Mutating a nanobody against an acyl carrier protein

The target is an acyl carrier protein from Micromonosporaceae, or possibly one domain of it. The site combines helices and neighbouring loops, with both hydrophobic and acidic side chains.

Target sequence: MNRPDVTAYLQRVITERLGRPVGMGDTLLDQTGFDSLAIVAVIDRVETDLGLEMDPDLLVPETFTDLGTLTEAVCRSDSRGTT

Starting nanobody sequence: EVQLVESGGGLVQPGGSLRLSCAASGVTGRVLKSGWFRQAPGKGREFVATHSLLTSSGRTNYADSVKGRFTISRDNAGNSVYLQMNSLRAEDTAVYYCLFLILIGPSILGLGLYWGQGTQVTVSS

Predicted structure:
Amino acid sequence: MNRPDVTAYLQRVITERLGRPVGMGDTLLDQTGFDSLAIVAVIDRVETDLGLEMDPDLLVPETFTDLGTLTEAVCRSDSRGTT
Amino acid sequence: EVQLVESGGGLVQPGGSLRLSCAASGVTGRVLKSGWFRQAPGKGREFVATHSLLTSSGRTNYADSVKGRFTISRDNAGNSVYLQMNSLRAEDTAVYYCLFLILIGPSILGLGLYWGQGTQVTVSS
């Protein structure tokens, strides 16, 4: 997937999880409901839906700051996990 | 404190087998992933295999270069991860590091990545 497709995908996943829309300017860690359980669910869904292995070095709190940082981590992991 | 103890490395001929073990102690949170990376001389650290505990059944993933030859597994009772390495080749020569991704507490701030000390695997005729 290219970067805009990854961003749109992550936006949908997180919107579904939180029950409200999130945008590029939102700090995800400030959102009510975006706790450790939500983050585990997002990682699981990304890896399952995209068929990739997230780079464990990128599974740090900073990665979940916003849609941009999360998109970058997924894109970097996707380039390493292609079949 | 989380501590990882690796074992099982050594010198082996091409075509041989080794089994790496990594035991985690001091785990007080939820293990999200465990696995193995390796670093060959003069190269960066590369992904080998992971066992993800994000799903109820667990999910394994392998680097293309090791698929069909290496098998990751874990101890059902403990926090140990294993790498069975078969049909070893010279290109598998590296220091192998185990890793655990552990979440302690309700906040993402409790997310930590823990690495072992590394164990040398040398495949040479």
């Amino acid at each position: 997937m290219n970067r805009p497709d990854v961003t749109a995908y992550l936006q949908r996943v997180i919107t579904e999880r939180l029950g409200r829309p999130v945008g590029m300017g939102d700090t995800l860690l400030d959102q009510t409901g975006f706790d450790s359980l939500a983050i585990v669910a997002v990682i699981d869904r990304v890896e399952t839906d995209l068929g990739l292995e997230m780079d464990p070095d990128l599974l740090v709190p900073e990665t979940f700051t916003d849609l941009g940082t999360l998109t970058e981590a997924v894109c970097r992991s996707d380039s390493r996990g292609t079949t | 404190e989380v501590q990882l103890v690796e074992s099982g490395g050594g010198l082996v001929q091409p075509g041989g087998s080794l089994r790496l073990s990594c035991a985690a102690s001091g785990v007080t949170g939820r293990v999200l992933k465990s696995g193995w990376f390796r670093q060959a001389p003069g190269k960066g650290r590369e992904f080998v295999a992971t066992h993800s505990l994000l799903t109820s059944s667990g999910r394994t993933n392998y680097a293309d270069s090791v698929k069909g030859r290496f098998t990751i597994s874990r101890d059902n009772a403990g926090n140990s991860v294993y790498l069975q390495m078969n049909s070893l080749r010279a290109e598998d020569t590296a220091v192998y590091y185990c890793l655990f991704l552990i979440l302690i507490g309700p906040s993402i701030l409790g997310l930590g990545l823990y690495w072992g000390q590394g164990t040398q695997v040398t495949v040479s005729s």

Nothing here comes from a binding experiment: every structure and outcome is computed. Residues are numbered sequentially along each chain, not by an antibody scheme. Each design is made from, and compared with, the best so far, called the reference.

The first design carries L111I in the binder's CDR3 loop, where leucine rests on target L59 and V60. Predicted affinity is about the same, so the reference stands. Isoleucine lies against target S36, I39 and V40 instead, apparently trading one patch for another of similar worth.

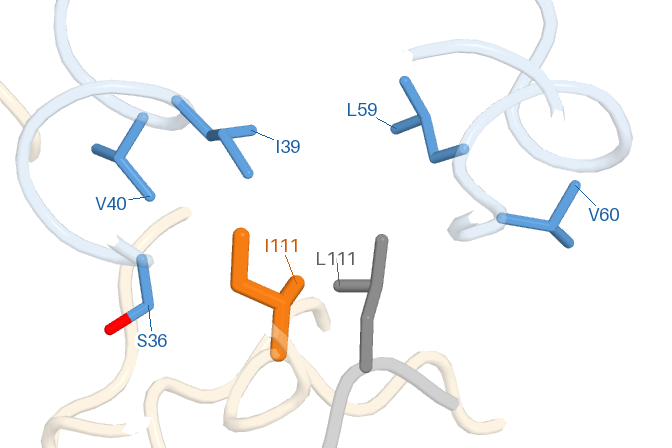
L111I beside target S36, I39, V40, L59 and V60, with the old side chain gray, the new one orange and target residues blue. The close-ups each come from a single predicted structure, whose polar contacts are dashed; only those that persist from model to model count as bonds in the text.

Next comes K33L/S107D. In CDR1, K33 forms salt bridges with target E47 and E53 and touches target L59, while S107 in CDR3 grazes target S36. Predicted affinity falls sharply, and no reliable pose emerges. Lost charge pairing is a likely cause, though this design cannot separate the mutations.

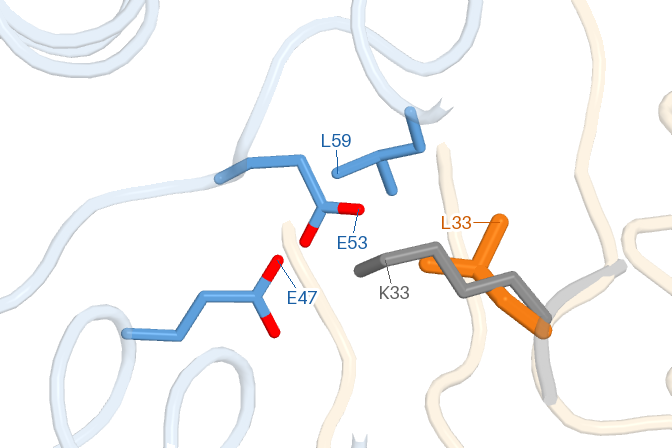
K33L laid onto the reference pose, with target E47, E53 and L59.

K33M alone replaces the same salt-bridging lysine. The fall in predicted affinity is again large, and the binder cannot be placed with confidence. Methionine is similarly long and flexible but neutral, which suggests that this position needs its positive charge.

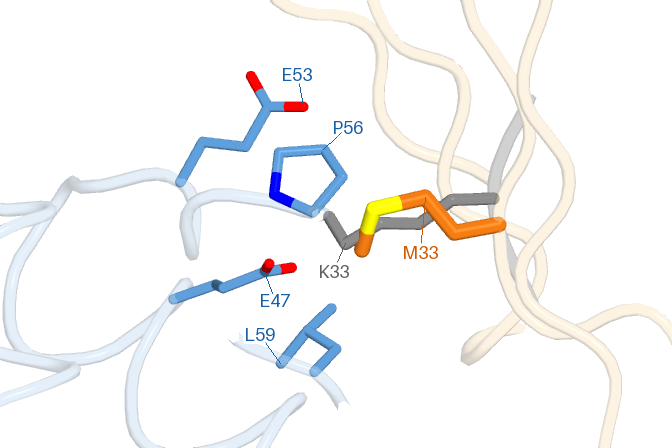
K33M near target E47, E53, P56 and L59.

In R30K/R59P, the CDR1 arginine only brushes target L37 and V40, whereas R59 in CDR2 makes a salt bridge with target E47. Predicted affinity falls steeply, leaving the pose uncertain. Proline removes a charge and restricts the backbone, making it the likelier culprit, but R30K is not tested alone.

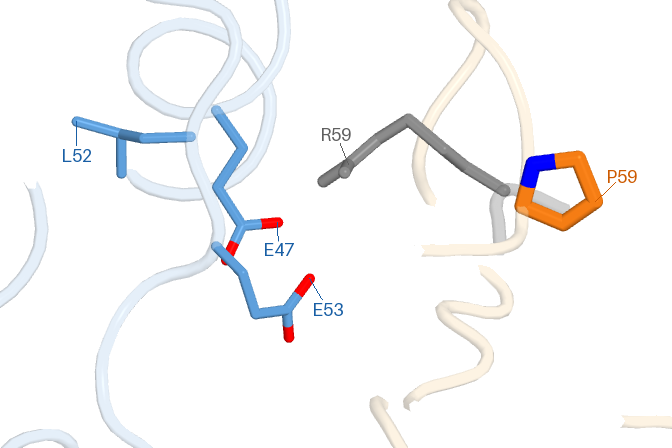
R59P superimposed on the reference pose, with target E47, L52 and E53.

K33M/L111K changes both the lysine paired with target E47 and E53 and the leucine on target L59 and V60. Predicted affinity falls far below the reference, with no dependable pose. A lysine in CDR3 evidently cannot make up for the one removed from CDR1.

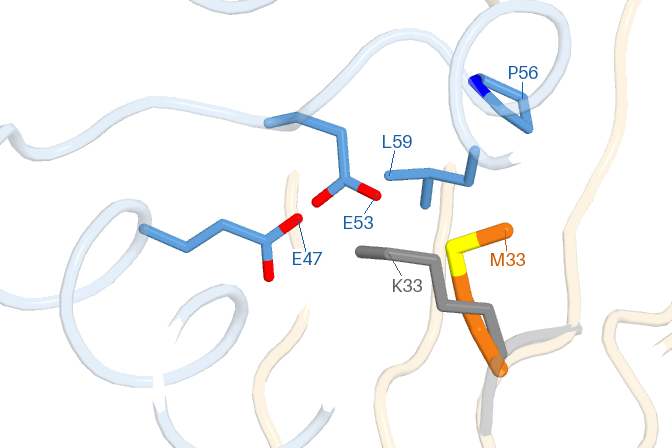
K33M laid onto the reference pose, with target E47, E53, P56 and L59.

T55S/G58P alters CDR2, where T55 skims target D44 and G58 has no lasting contact. Predicted affinity rises, and this design becomes the reference. S55 still skims D44 and P58 stays off the target, while binder I108 and L111 lose contact with target L29 and V60, respectively. The contacts do not explain the gain. Proline may stiffen the loop, but either mutation could be responsible.

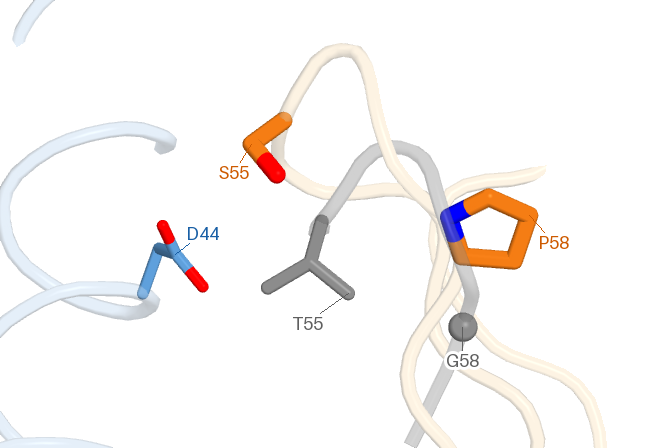
T55S/G58P with target D44.

L101I changes a CDR3 leucine that sits against target L59. Predicted affinity falls, although isoleucine touches both target P56 and L59 and the loop gains contacts elsewhere. Branching close to the backbone may fit less comfortably here; more contacts need not mean a better interface.

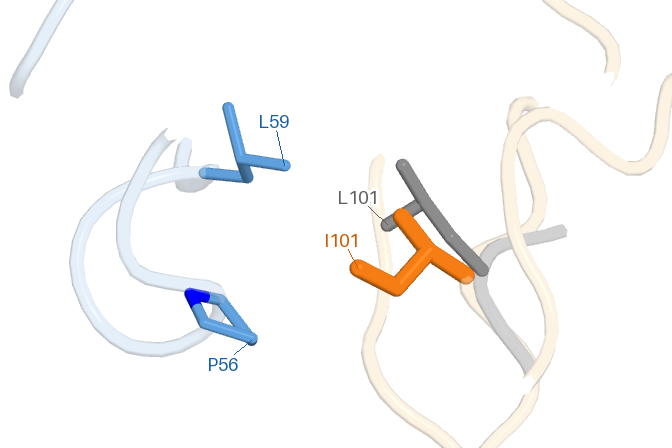
L101I with target P56 and L59.

L113V shortens a CDR3 side chain lying on target P56. Predicted affinity rises, and the mutation joins T55S/G58P in the reference. Valine keeps that contact, binder L99 now meets P56 too, and framework W115 gains a hydrogen bond to target D57. The smaller residue may let its neighbours settle closer, outweighing the loss of binder K33's contact with target L59 and of a backbone hydrogen bond between binder P106 and target S36.

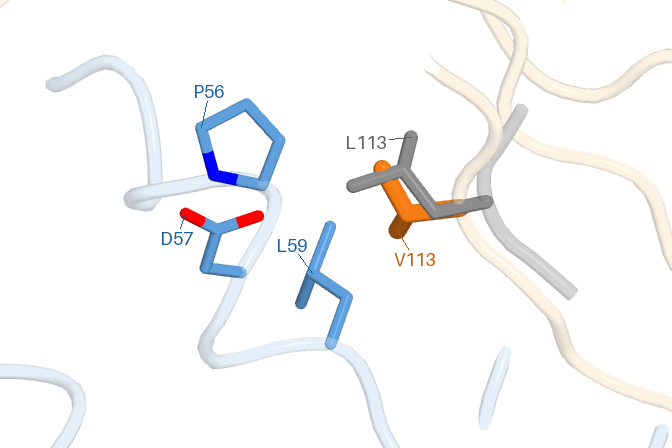
L113V with target P56, D57 and L59.

L32M/K33H replaces the CDR1 leucine on target V40 and the lysine between target E47 and E53. Predicted affinity falls heavily, and the pose is unresolved. Histidine is shorter than lysine and mostly neutral, so the result fits the other K33 replacements, though L32M may contribute.

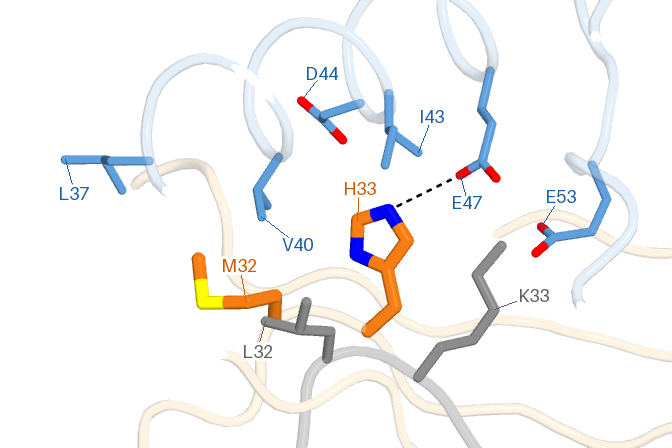
L32M/K33H with target L37, V40, I43, D44, E47 and E53.

L99V/L101F changes the leucines touching target P56 and L59, respectively. A large fall in predicted affinity follows. V99 has no steady contact, F101 spans P56 and L59, and binder W115 loses its hydrogen bond to target D57. Shrinking one side chain while enlarging the other probably upsets a close fit.

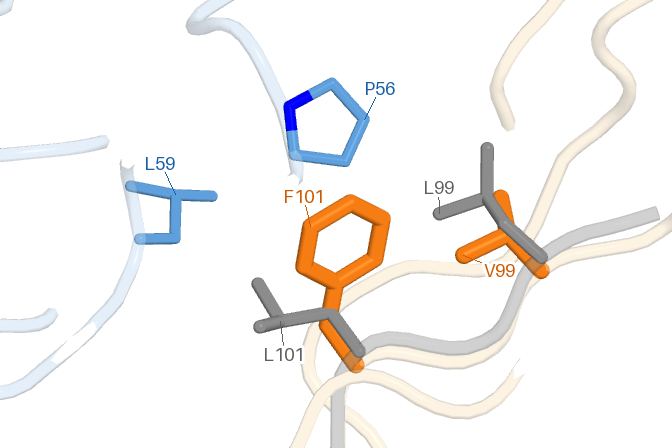
L99V/L101F with target P56 and L59.

T50Y replaces a CDR2 threonine that lies against target E53 and hydrogen-bonds to it. Predicted affinity falls sharply. Tyrosine keeps the contact without the bond, and binder W115 loses its hold on target P56 and D57, although binder R59 gains a hydrogen bond to target T48. The ring is probably too bulky for this space.

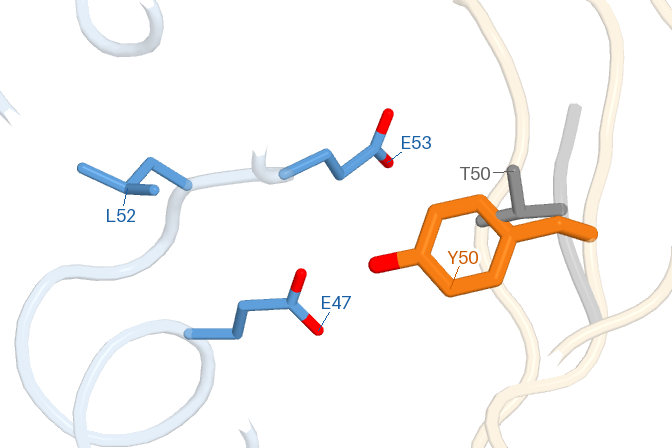
T50Y with target E47, L52 and E53.

L54R/R59S also lies in CDR2. L54 covers target V40, I43 and D44, and R59 now pairs with both target D44 and E47. Predicted affinity falls a long way, and no trustworthy pose is found. Giving up hydrophobic packing and established salt bridges together plausibly costs more than a relocated arginine can repay.

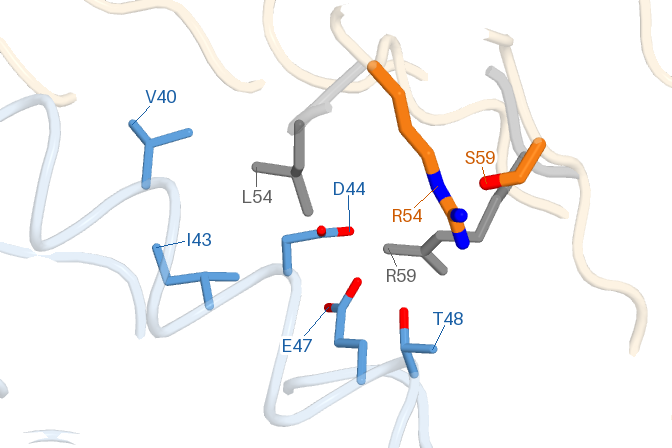
L54R/R59S laid onto the reference pose, with target V40, I43, D44, E47 and T48.

I108D/L109F changes CDR3 neighbours that both touch target P61, with I108 also reaching target I39. Predicted affinity rises, and both mutations enter the reference. The pose shifts, and F109 nestles among target I39, L59, V60, P61 and F64. The backbones of binder G105, D108 and G110 hydrogen-bond to target S36, replacing contacts from binder L103 and P106. The aromatic ring probably fills the hydrophobic patch and frees position 108 to be polar, but neither mutation is tested alone.

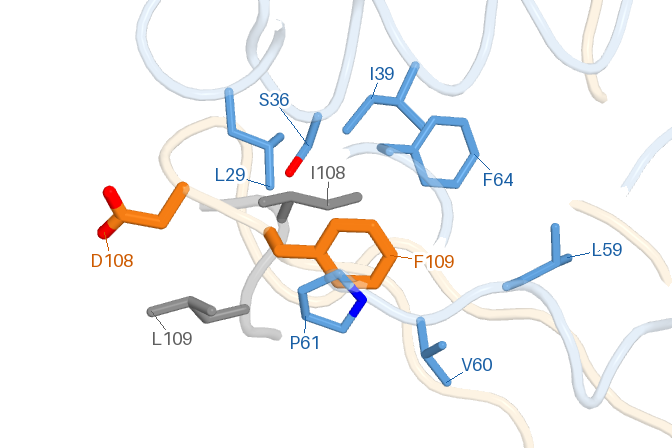
I108D/L109F with target L29, S36, I39, L59, V60, P61 and F64.

T50V/L101N replaces the threonine bonded to target E53 and the leucine on target L59. Predicted affinity falls steeply. V50 touches target E53 and P56 but lacks the hydroxyl for the bond. N101 contacts target P56 and L59 and hydrogen-bonds to the P56 backbone, while binder F109 loses L59. Both mutations plausibly mismatch polarity, putting a hydrocarbon beside an acid and an amide on a hydrophobic surface.

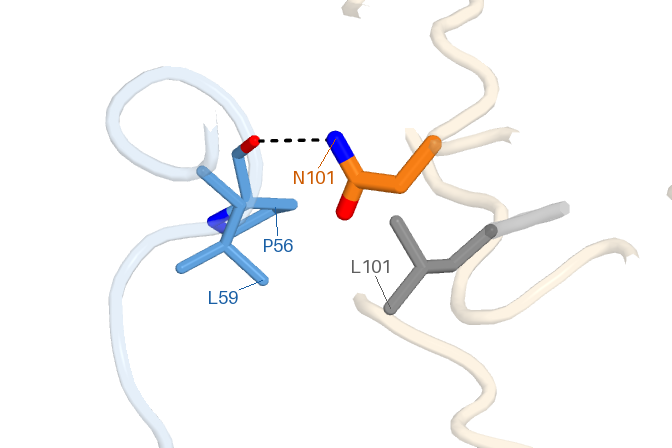
L101N with target P56 and L59.

In S34M/G105D, the CDR1 serine has no stable target contact, and the CDR3 glycine bonds to target S36 through its backbone. Predicted affinity holds about level, and the reference is retained. M34 stays off the target and D105 keeps the backbone bond, which presumably needs no particular side chain.

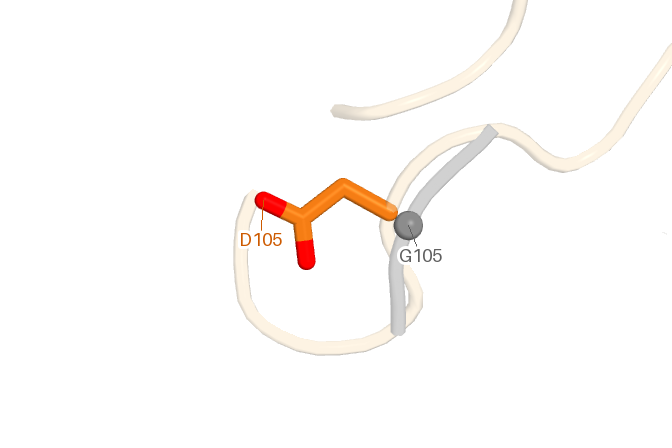
G105D, with no target residue near enough to draw.

S56D/P106G changes a CDR2 serine without steady contacts and a CDR3 proline that grazes target D35, S36 and L37. Predicted affinity hardly moves, so neither mutation is kept. Neither new residue engages the target. Binder R59 loses its salt bridge to target E47, and binder G105 its bond to target S36; the contacts do not explain why this costs so little.

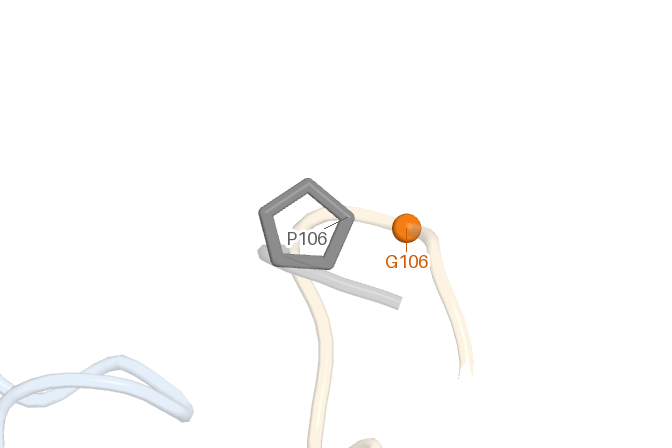
P106G, with the old binder laid onto the new pose and no target residue near enough to draw.

The best design overall is T55S/G58P/I108D/L109F/L113V. Its predicted affinity is far above that of the starting nanobody, and its interface is modelled with confidence.

Final sequence: EVQLVESGGGLVQPGGSLRLSCAASGVTGRVLKSGWFRQAPGKGREFVATHSLLSSSPRTNYADSVKGRFTISRDNAGNSVYLQMNSLRAEDTAVYYCLFLILIGPSDFGLGVYWGQGTQVTVSS

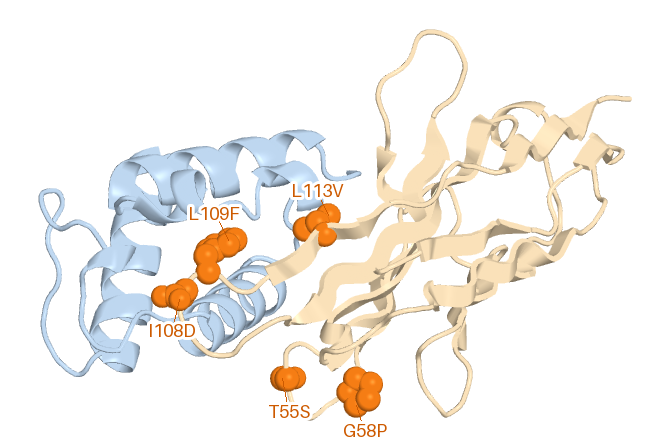
The final complex, with the target pale blue, the binder pale orange and side chains that differ from the start as orange spheres.

Against this target, the predictions favor positive charge facing the acidic residues: binder K33 at target E47 and E53, and binder R59 at target D44 and E47, supported by the small hydroxyl-bearing T50 at target E53. They favor closely fitted hydrophobic side chains elsewhere: binder L32 and L54 around target V40, binder L99, L101 and a compact V113 over target P56 and L59, and an aromatic F109, introduced with D108, in the patch around target P61. The CDR3 backbone bonds to target S36, binder W115 bonds to target D57, and the binder's S55/P58 pair is favored despite scant contact.

The predictions argue against neutralizing binder K33, placing a bulky ring at binder position 50 or reshaping binder L101. Designs that lose binder L54 or R59 also fare poorly, though always with a second mutation present. Binder positions 34, 56, 105, 106 and 111 appear more forgiving, at least of the replacements tried.